# Minibinder mutations against a ParB/Sulfiredoxin domain-containing protein

The target is a ParB/Sulfiredoxin domain-containing protein from Erysipelotrichales.

Target sequence: MKIEAAALSEIQFKECAYPKTLKDSLKRIGLNFPIHVRKLRDGYQCVDGAKRLSAIQQILKEDPAFHKFQSIRILVVETARTAPPYHLHNHH

Starting binder: SLRQRILGRINYAANNLPSYTQNLLDSGQVKSEAEKQYVADLIELYKSKLRYKLRKATSVEELKKVKKDVSELEDIMQEGSVDIHEKIEEKLKQ

The predicted pose of the binder on its target:
Amino acid sequence: MKIEAAALSEIQFKECAYPKTLKDSLKRIGLNFPIHVRKLRDGYQCVDGAKRLSAIQQILKEDPAFHKFQSIRILVVETARTAPPYHLHNHH
Amino acid sequence: SLRQRILGRINYAANNLPSYTQNLLDSGQVKSEAEKQYVADLIELYKSKLRYKLRKATSVEELKKVKKDVSELEDIMQEGSVDIHEKIEEKLKQ
């Protein structure tokens, strides 16, 4: 497993509702298991963990210096397709 | 492989257990060094049970059942409630 660190701003995710108890646990004990992401050219896309990221976003909105989430542990589970661009020349 | 990814998740939980249980003590979720050690022992025991299940699994469906059990352990640990020992004890009875 390759655990990396990323700022919240580097992780694309769809904001979603989360239980208050999740936000409370994240503040108490931090992120115990990494967010699963796909690696992009610039940053990451969340594959699993959008509720946790939404709660972390709110924690940082309330306290931008909150120490536990200045970096977020991530697990890269996919890489964006890196096949050479198929270059279509429509001039032919 | 699915087996290797499940094993990696079990091992990750084990490798972080000292930091995790100290964080529970520091945050007040467990009240003493003895409670910290008891929770650590319970999680270690359940992790050993999950490794055994993983070793015995011979089908994709059995692997997926172990994967589900790992996900549930991860959820219990992320919750980190004062009753975590009860939740792990219940898992051990299954």

All structures and outcomes here are computed predictions, untested by experiment.

## E74->M

What happens when E74, in binder helix 3, becomes methionine?

Result: Predicted affinity is lower. The glutamate rests against target F33, whereas the methionine variant cannot be placed reliably, leaving the cause unclear. The start remains the running best.

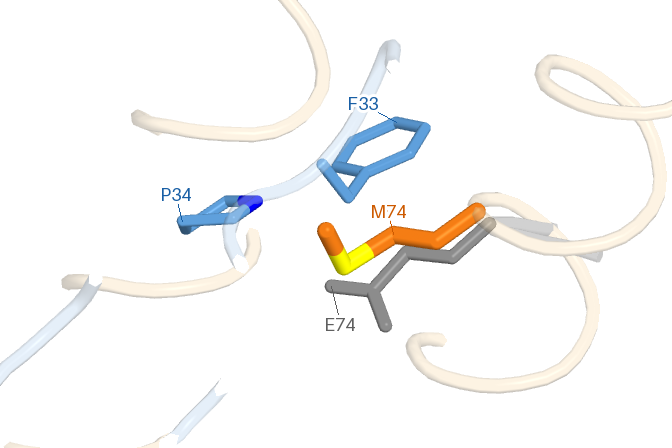
E74->M overlaid on the earlier pose, with the old side chain gray, the new one orange, and target F33 and P34 blue. Here and below, any dashes link polar atoms that lie close in one sampled model; the description keeps to bonds found in a majority of the models.

## L24->S

How does a small, polar serine fare in place of L24 in binder helix 1?

Result: The mutation is computed to be unfavorable. Leucine only grazes target I29, yet with serine the binding pose becomes uncertain. Perhaps leucine supports the binder's own fold.

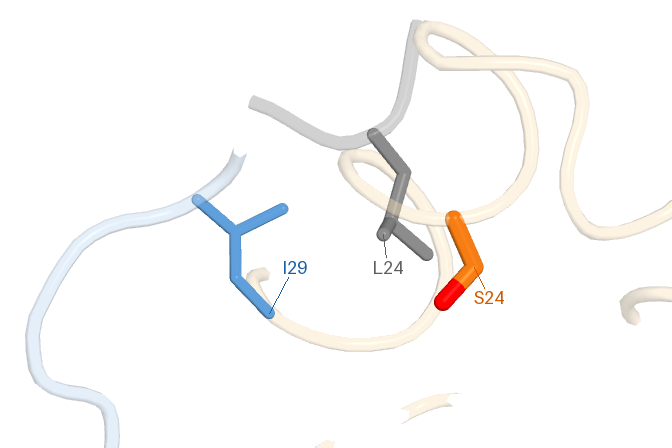
L24->S beside target I29.

## E74->F

What does an aromatic ring do at binder position 74?

Result: Predicted binding is about unchanged, and the running best keeps E74. Phenylalanine also lies against target F33, but the binder shifts. Binder R5 gains a salt bridge to target E78, and binder R9 meets target V47. Meanwhile binder Y12 leaves target M1 and I3, and binder A13 leaves target F33. These changes may cancel.

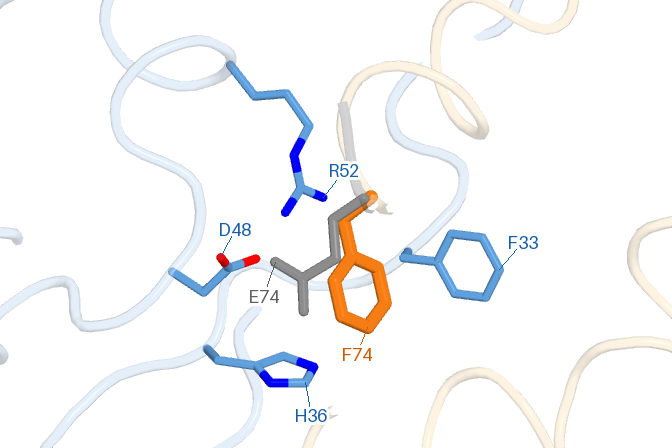
E74->F with target F33, H36, D48 and R52, the old binder overlaid on the new pose.

## Q78->V and E79->Y

What if these polar neighbors in binder helix 3 become valine and tyrosine?

Result: The pair brings a large predicted loss, with no dependable pose. Binder Q78 had hydrogen-bonded to the backbone of target G30 and N32, which valine's side chain cannot do, while the backbone of binder E79 bonded to target R28. Neither mutation can be blamed alone.

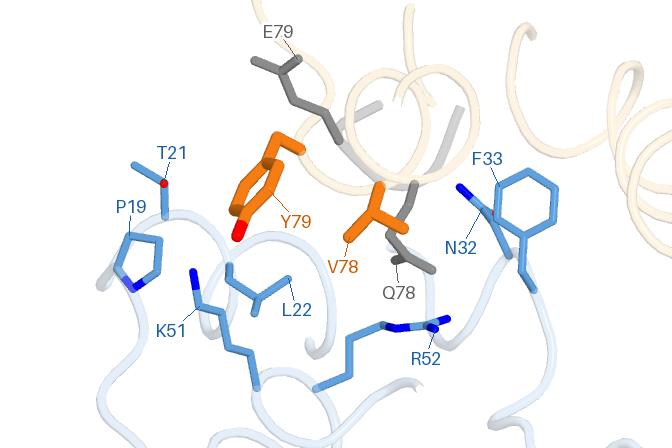
Q78->V and E79->Y among target P19, T21, L22, N32, F33, K51 and R52.

## N16->L and K64->E

How does a leucine in binder helix 1 combine with a charge reversal in helix 3?

Result: Predicted affinity is higher, and both mutations enter the running best. Binder N16 had no stable partner, but L16 packs against target N32 and F33, and binder Y12 gains a hydrogen bond to the target's N32 backbone. Position 64 makes no lasting target contact either way. Covering F33 with a hydrophobic side chain is a plausible explanation, though leucine is not tested alone.

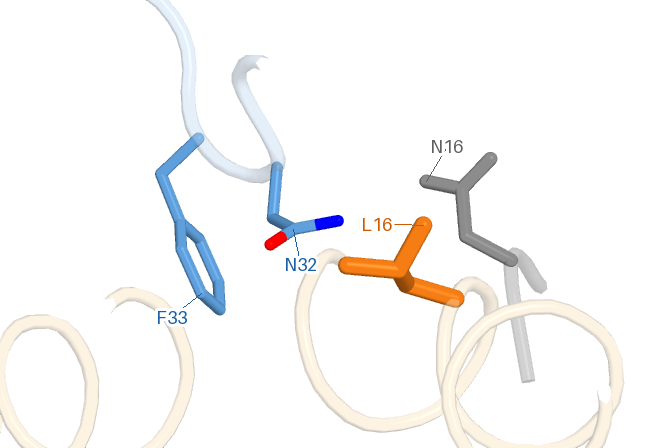
N16->L with target N32 and F33.

## E74->R

What follows from reversing the charge at binder position 74?

Result: Arginine is predicted to weaken binding greatly. Glutamate's packing against target F33 gives way to an unresolved pose, so the contacts cannot tell us whether charge or shape is responsible.

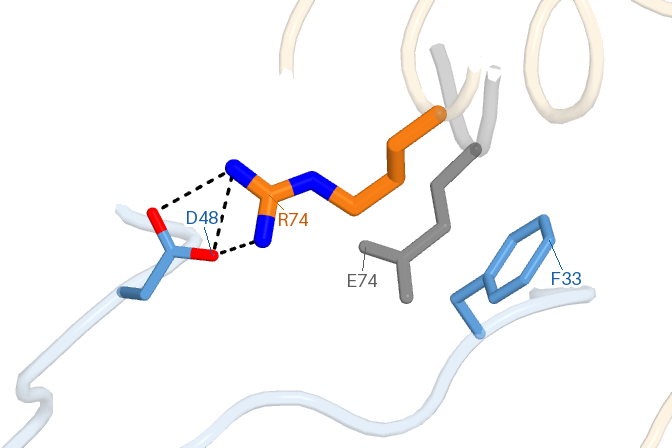
E74->R near target F33 and D48.

## A13->M and M77->R

Suppose A13 in binder helix 1 grows to methionine while M77 in helix 3 becomes arginine: what then?

Result: Predicted affinity falls sharply, and no convincing complex forms. Both original residues touch target F33. Extra bulk could crowd that ring, and burying a charge beside it could be costly, but the effects are not separated.

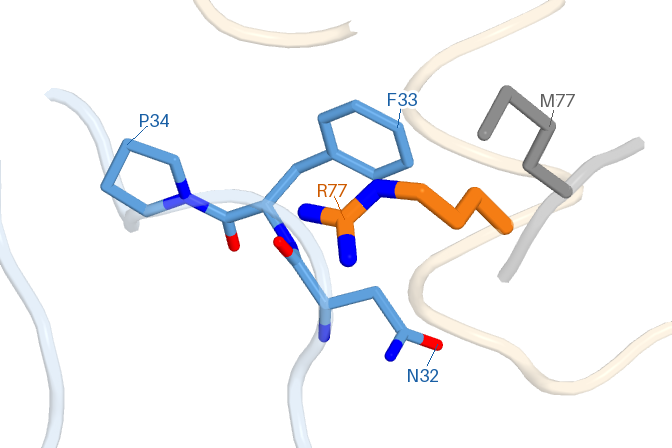
M77->R overlaid on the earlier pose, with target N32, F33 and P34.

## L24->E and E74->F

What comes of adding a glutamate at binder position 24 while trading the one at 74 for phenylalanine?

Result: The combination is computed to be strongly unfavorable, and its placement is uncertain. In the running best, E74 touches target F33 and L24 has no persistent target contact. Since E74->F was neutral earlier, suspicion falls on L24->E, although the surrounding binder has since changed.

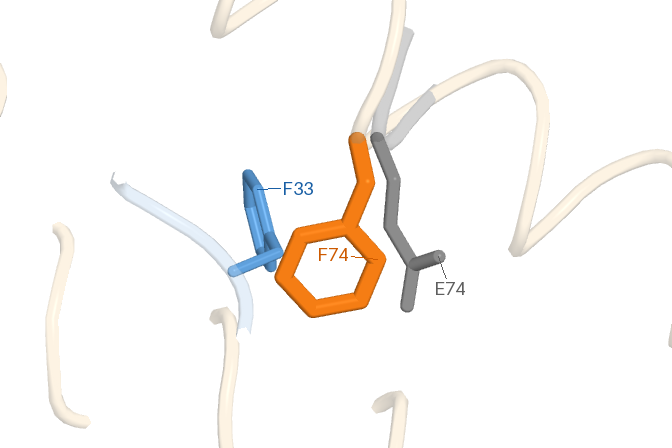
E74->F overlaid on the earlier pose, beside target F33.

## Y12->F

What happens when Y12, in binder helix 1, sheds its hydroxyl?

Result: This is a predicted loss. Phenylalanine still meets target M1, I3 and F33, but lacks tyrosine's contact with P34 and hydrogen bond to the N32 backbone. Binder N23 also loses its bond to the backbone of target I29. The hydroxyl probably helps position the ring.

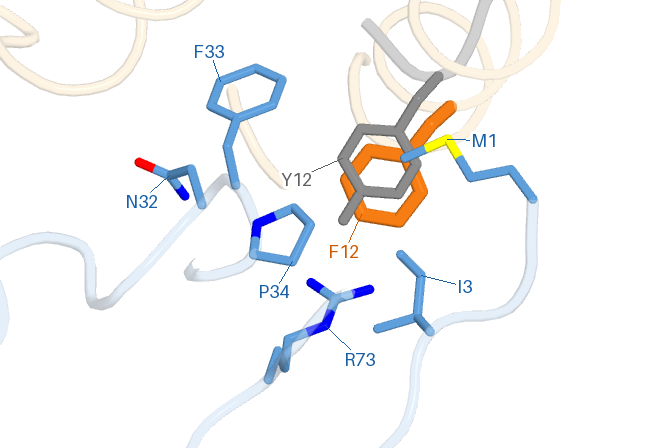
Y12->F among target M1, I3, N32, F33, P34 and R73.

## S27->R and E74->L

How does the binder respond to arginine at 27 in helix 1 and leucine at 74 in helix 3?

Result: Predicted affinity is much lower. Binder S27 had rested against target R28, and binder E74 against target F33; the variant has no trustworthy pose. Repulsion between the arginines is possible, but the leucine may contribute too.

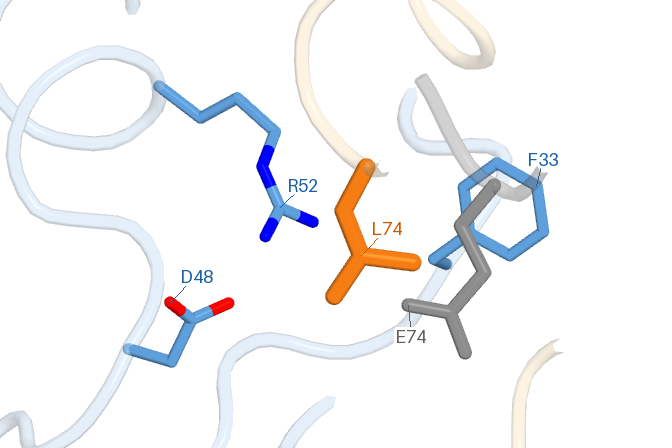
E74->L with target F33, D48 and R52.

## Y12->I

What does branched isoleucine do at binder position 12?

Result: A large loss is predicted, and the binder finds no clear seat. Isoleucine probably cannot span target M1, I3, F33 and P34 as tyrosine does, and it has no hydroxyl for the N32 backbone. Together with the milder phenylalanine result, this suggests that both ring and hydroxyl matter.

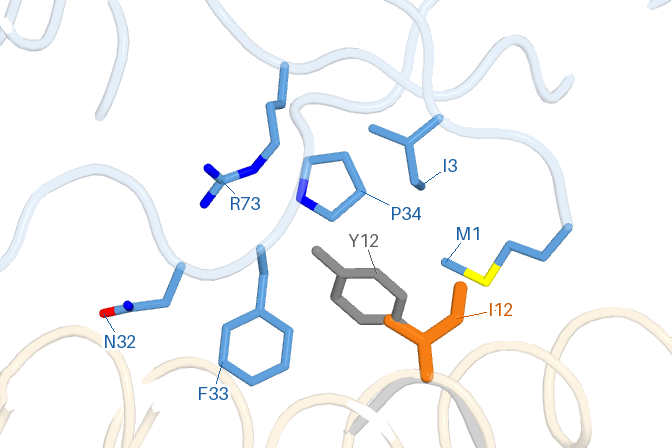
Y12->I overlaid on the earlier pose, with target M1, I3, N32, F33, P34 and R73.

## R5->Y

What if tyrosine replaces R5, early in binder helix 1?

Result: Tyrosine is predicted to strengthen binding and joins the running best. Where arginine had no consistent contact, Y5 packs against target H36 and V77 and hydrogen-bonds to H36. A ring with a polar tip seems suited to this partly polar, partly hydrophobic patch.

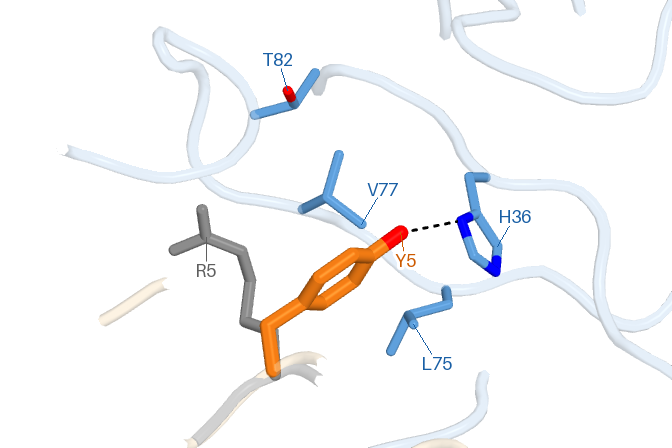
R5->Y with target H36, L75, V77 and T82, the old binder overlaid on the new pose.

## M77->F

How does phenylalanine compare with methionine at binder position 77?

Result: It is computed to be highly unfavorable. Both touch target F33, but the pose moves. Binder R9 gains a salt bridge to target D48, while binder E74 comes close to that like charge. Binder Y12 loses its hydrogen bond to target N32, binder Y20 its packing there, and binder Q29 its packing against target R28. Flexible methionine may fit beside F33 better than a rigid ring.

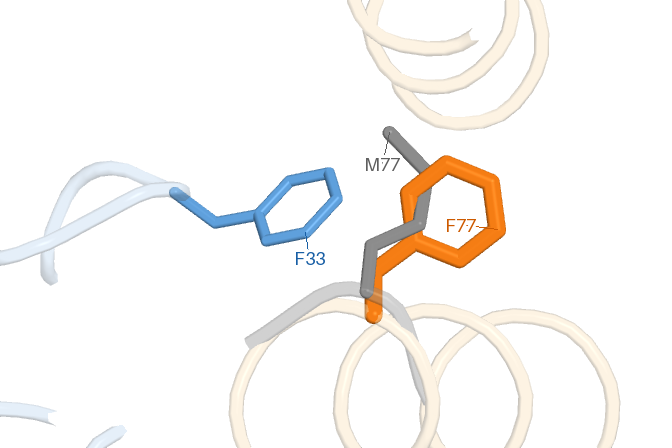
M77->F beside target F33.

## Y20->I

What happens when Y20, in binder helix 1, shrinks to isoleucine?

Result: The predicted gain is large, and this variant becomes the running best. Tyrosine touched target N32, while isoleucine reaches F33 as well. The binder shifts, its R9 forming a salt bridge and its S71 a hydrogen bond with target D48, though its E74 also nears that acid. Binder Q29 and E79 give up contacts with target R28, and binder Q78 loses a hydrogen bond to target N32. The compact hydrophobic side chain may let the binder settle more snugly around F33.

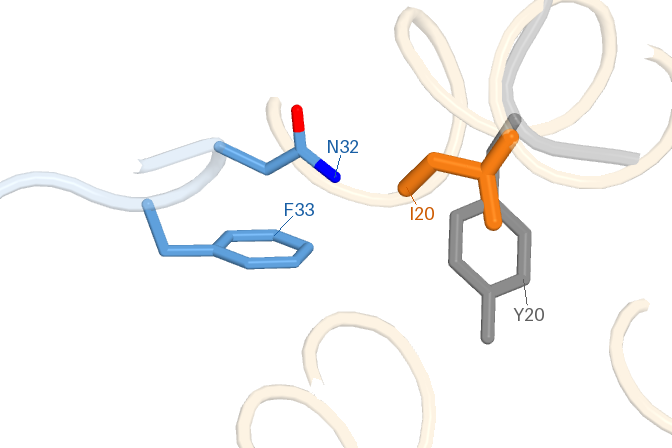
Y20->I with target N32 and F33, the old binder overlaid on the new pose.

## Y5->T

How does threonine, with its hydroxyl on a shorter side chain, fare at binder position 5?

Result: Predicted affinity drops steeply. Tyrosine's contacts with target H36 and V77 disappear, apparently beyond threonine's reach. Farther away, binder D75 loses its salt bridge to target R52, and binder Q78 and E79 come off target L22, suggesting that Y5 steadies the wider interface.

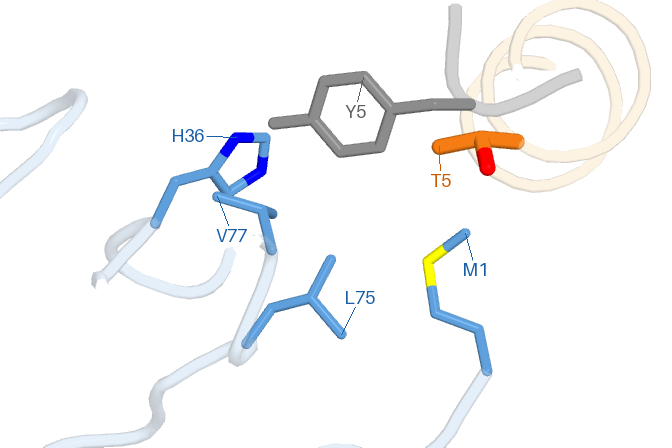
Y5->T with target M1, H36, L75 and V77.

## Q78->W

What does tryptophan do in place of binder Q78?

Result: It is predicted to weaken binding severely, leaving no credible pose. Glutamine nestles against target L22, L26 and N32 and hydrogen-bonds to S25 and the backbone of G30 and N32. Tryptophan may be too bulky and, like valine earlier, cannot reproduce the amide's bonding.

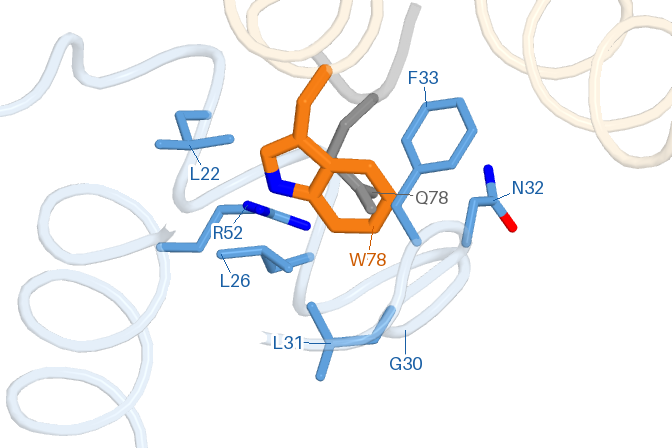
Q78->W among target L22, L26, G30, L31, N32, F33 and R52.

## V60->W and E74->R

What if binder helix 3 takes tryptophan at 60 and arginine at 74?

Result: The outcome is a large predicted loss, despite new contacts. Binder V60 only brushed target H89, whereas W60 lies against target P84 and P85, and binder L63 meets target L88. Binder R74 still touches target F33 and forms a salt bridge with D48, but approaches the target's positive R52. Binder Y5, Y12 and I20 lose packing against target V77, I3 and N32, respectively, which may outweigh the additions.

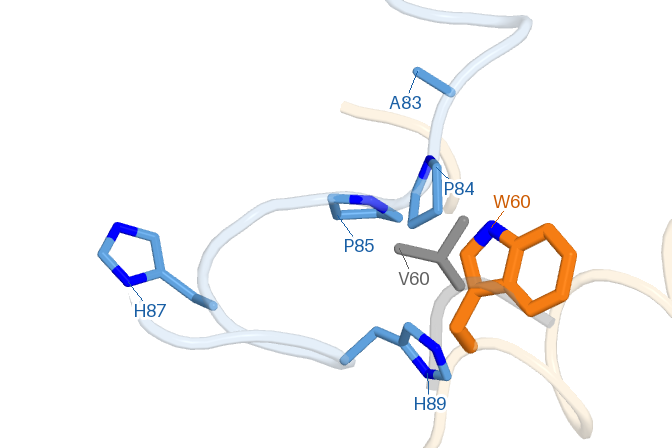
V60->W with target A83, P84, P85, H87 and H89.

## R3->K and E74->F

How does lysine at 3 in binder helix 1 combine with phenylalanine at 74?

Result: Predicted affinity is lower, so neither is kept. Lysine loses arginine's faint contact with target H91. Phenylalanine stays against target F33 and removes the like charge near D48, but the pose shifts. Binder D75 and Q78 gain packing against target K51 and F33, respectively, while binder R9 nears target R52, another positive charge. Binder Y12 loses target M1, I3 and its bond to the N32 backbone, a plausible cost that cannot be assigned to either mutation alone.

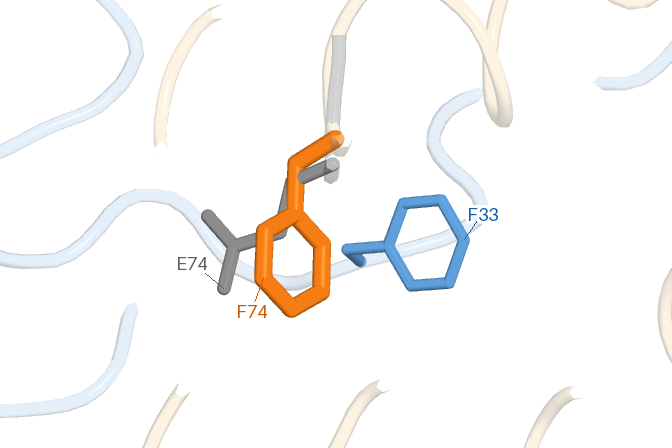
E74->F beside target F33.

## The overall best design

The overall best carries R5->Y, N16->L, Y20->I and K64->E. Its predicted affinity is far higher than the start's, and its interface is modelled with confidence.

Final binder: SLRQYILGRINYAANLLPSITQNLLDSGQVKSEAEKQYVADLIELYKSKLRYKLRKATSVEELEKVKKDVSELEDIMQEGSVDIHEKIEEKLKQ

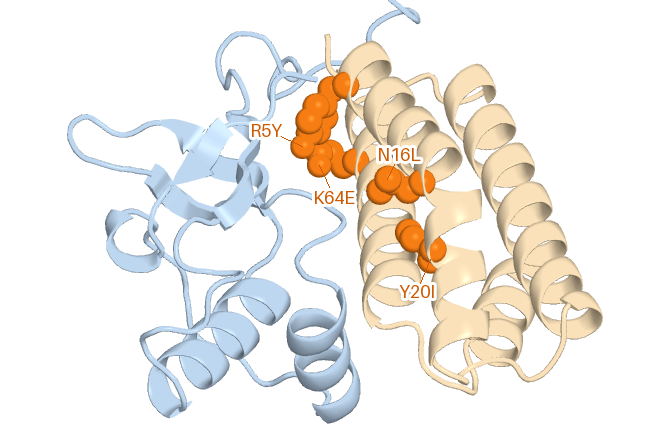
The final complex, with the target pale blue, the binder pale orange, and side chains that differ from the start as orange spheres.

## What this target wants from a binder

The predictions favor a close, largely hydrophobic fit around target F33, made by binder Y12, A13, L16, I20, E74 and M77. Tyrosine is preferred at 12 for its ring and hydroxyl, aliphatic side chains at 16 and 20, and flexible methionine at 77.

Around this center, they favor tyrosine at binder position 5, against target H36 and V77, and glutamine at 78, bonding to the target's loop backbone. Binder R9 and S71 engage target D48, and binder D75 pairs with target R52, although these binder positions are not varied.

The predictions argue against shortening binder Y5 or Y12, putting a ring at 77, replacing the amide at 78, or making L24 polar. No tested replacement improves on binder E74, even with target D48 nearby. A new contact or a relieved repulsion has to be weighed against the packing lost elsewhere.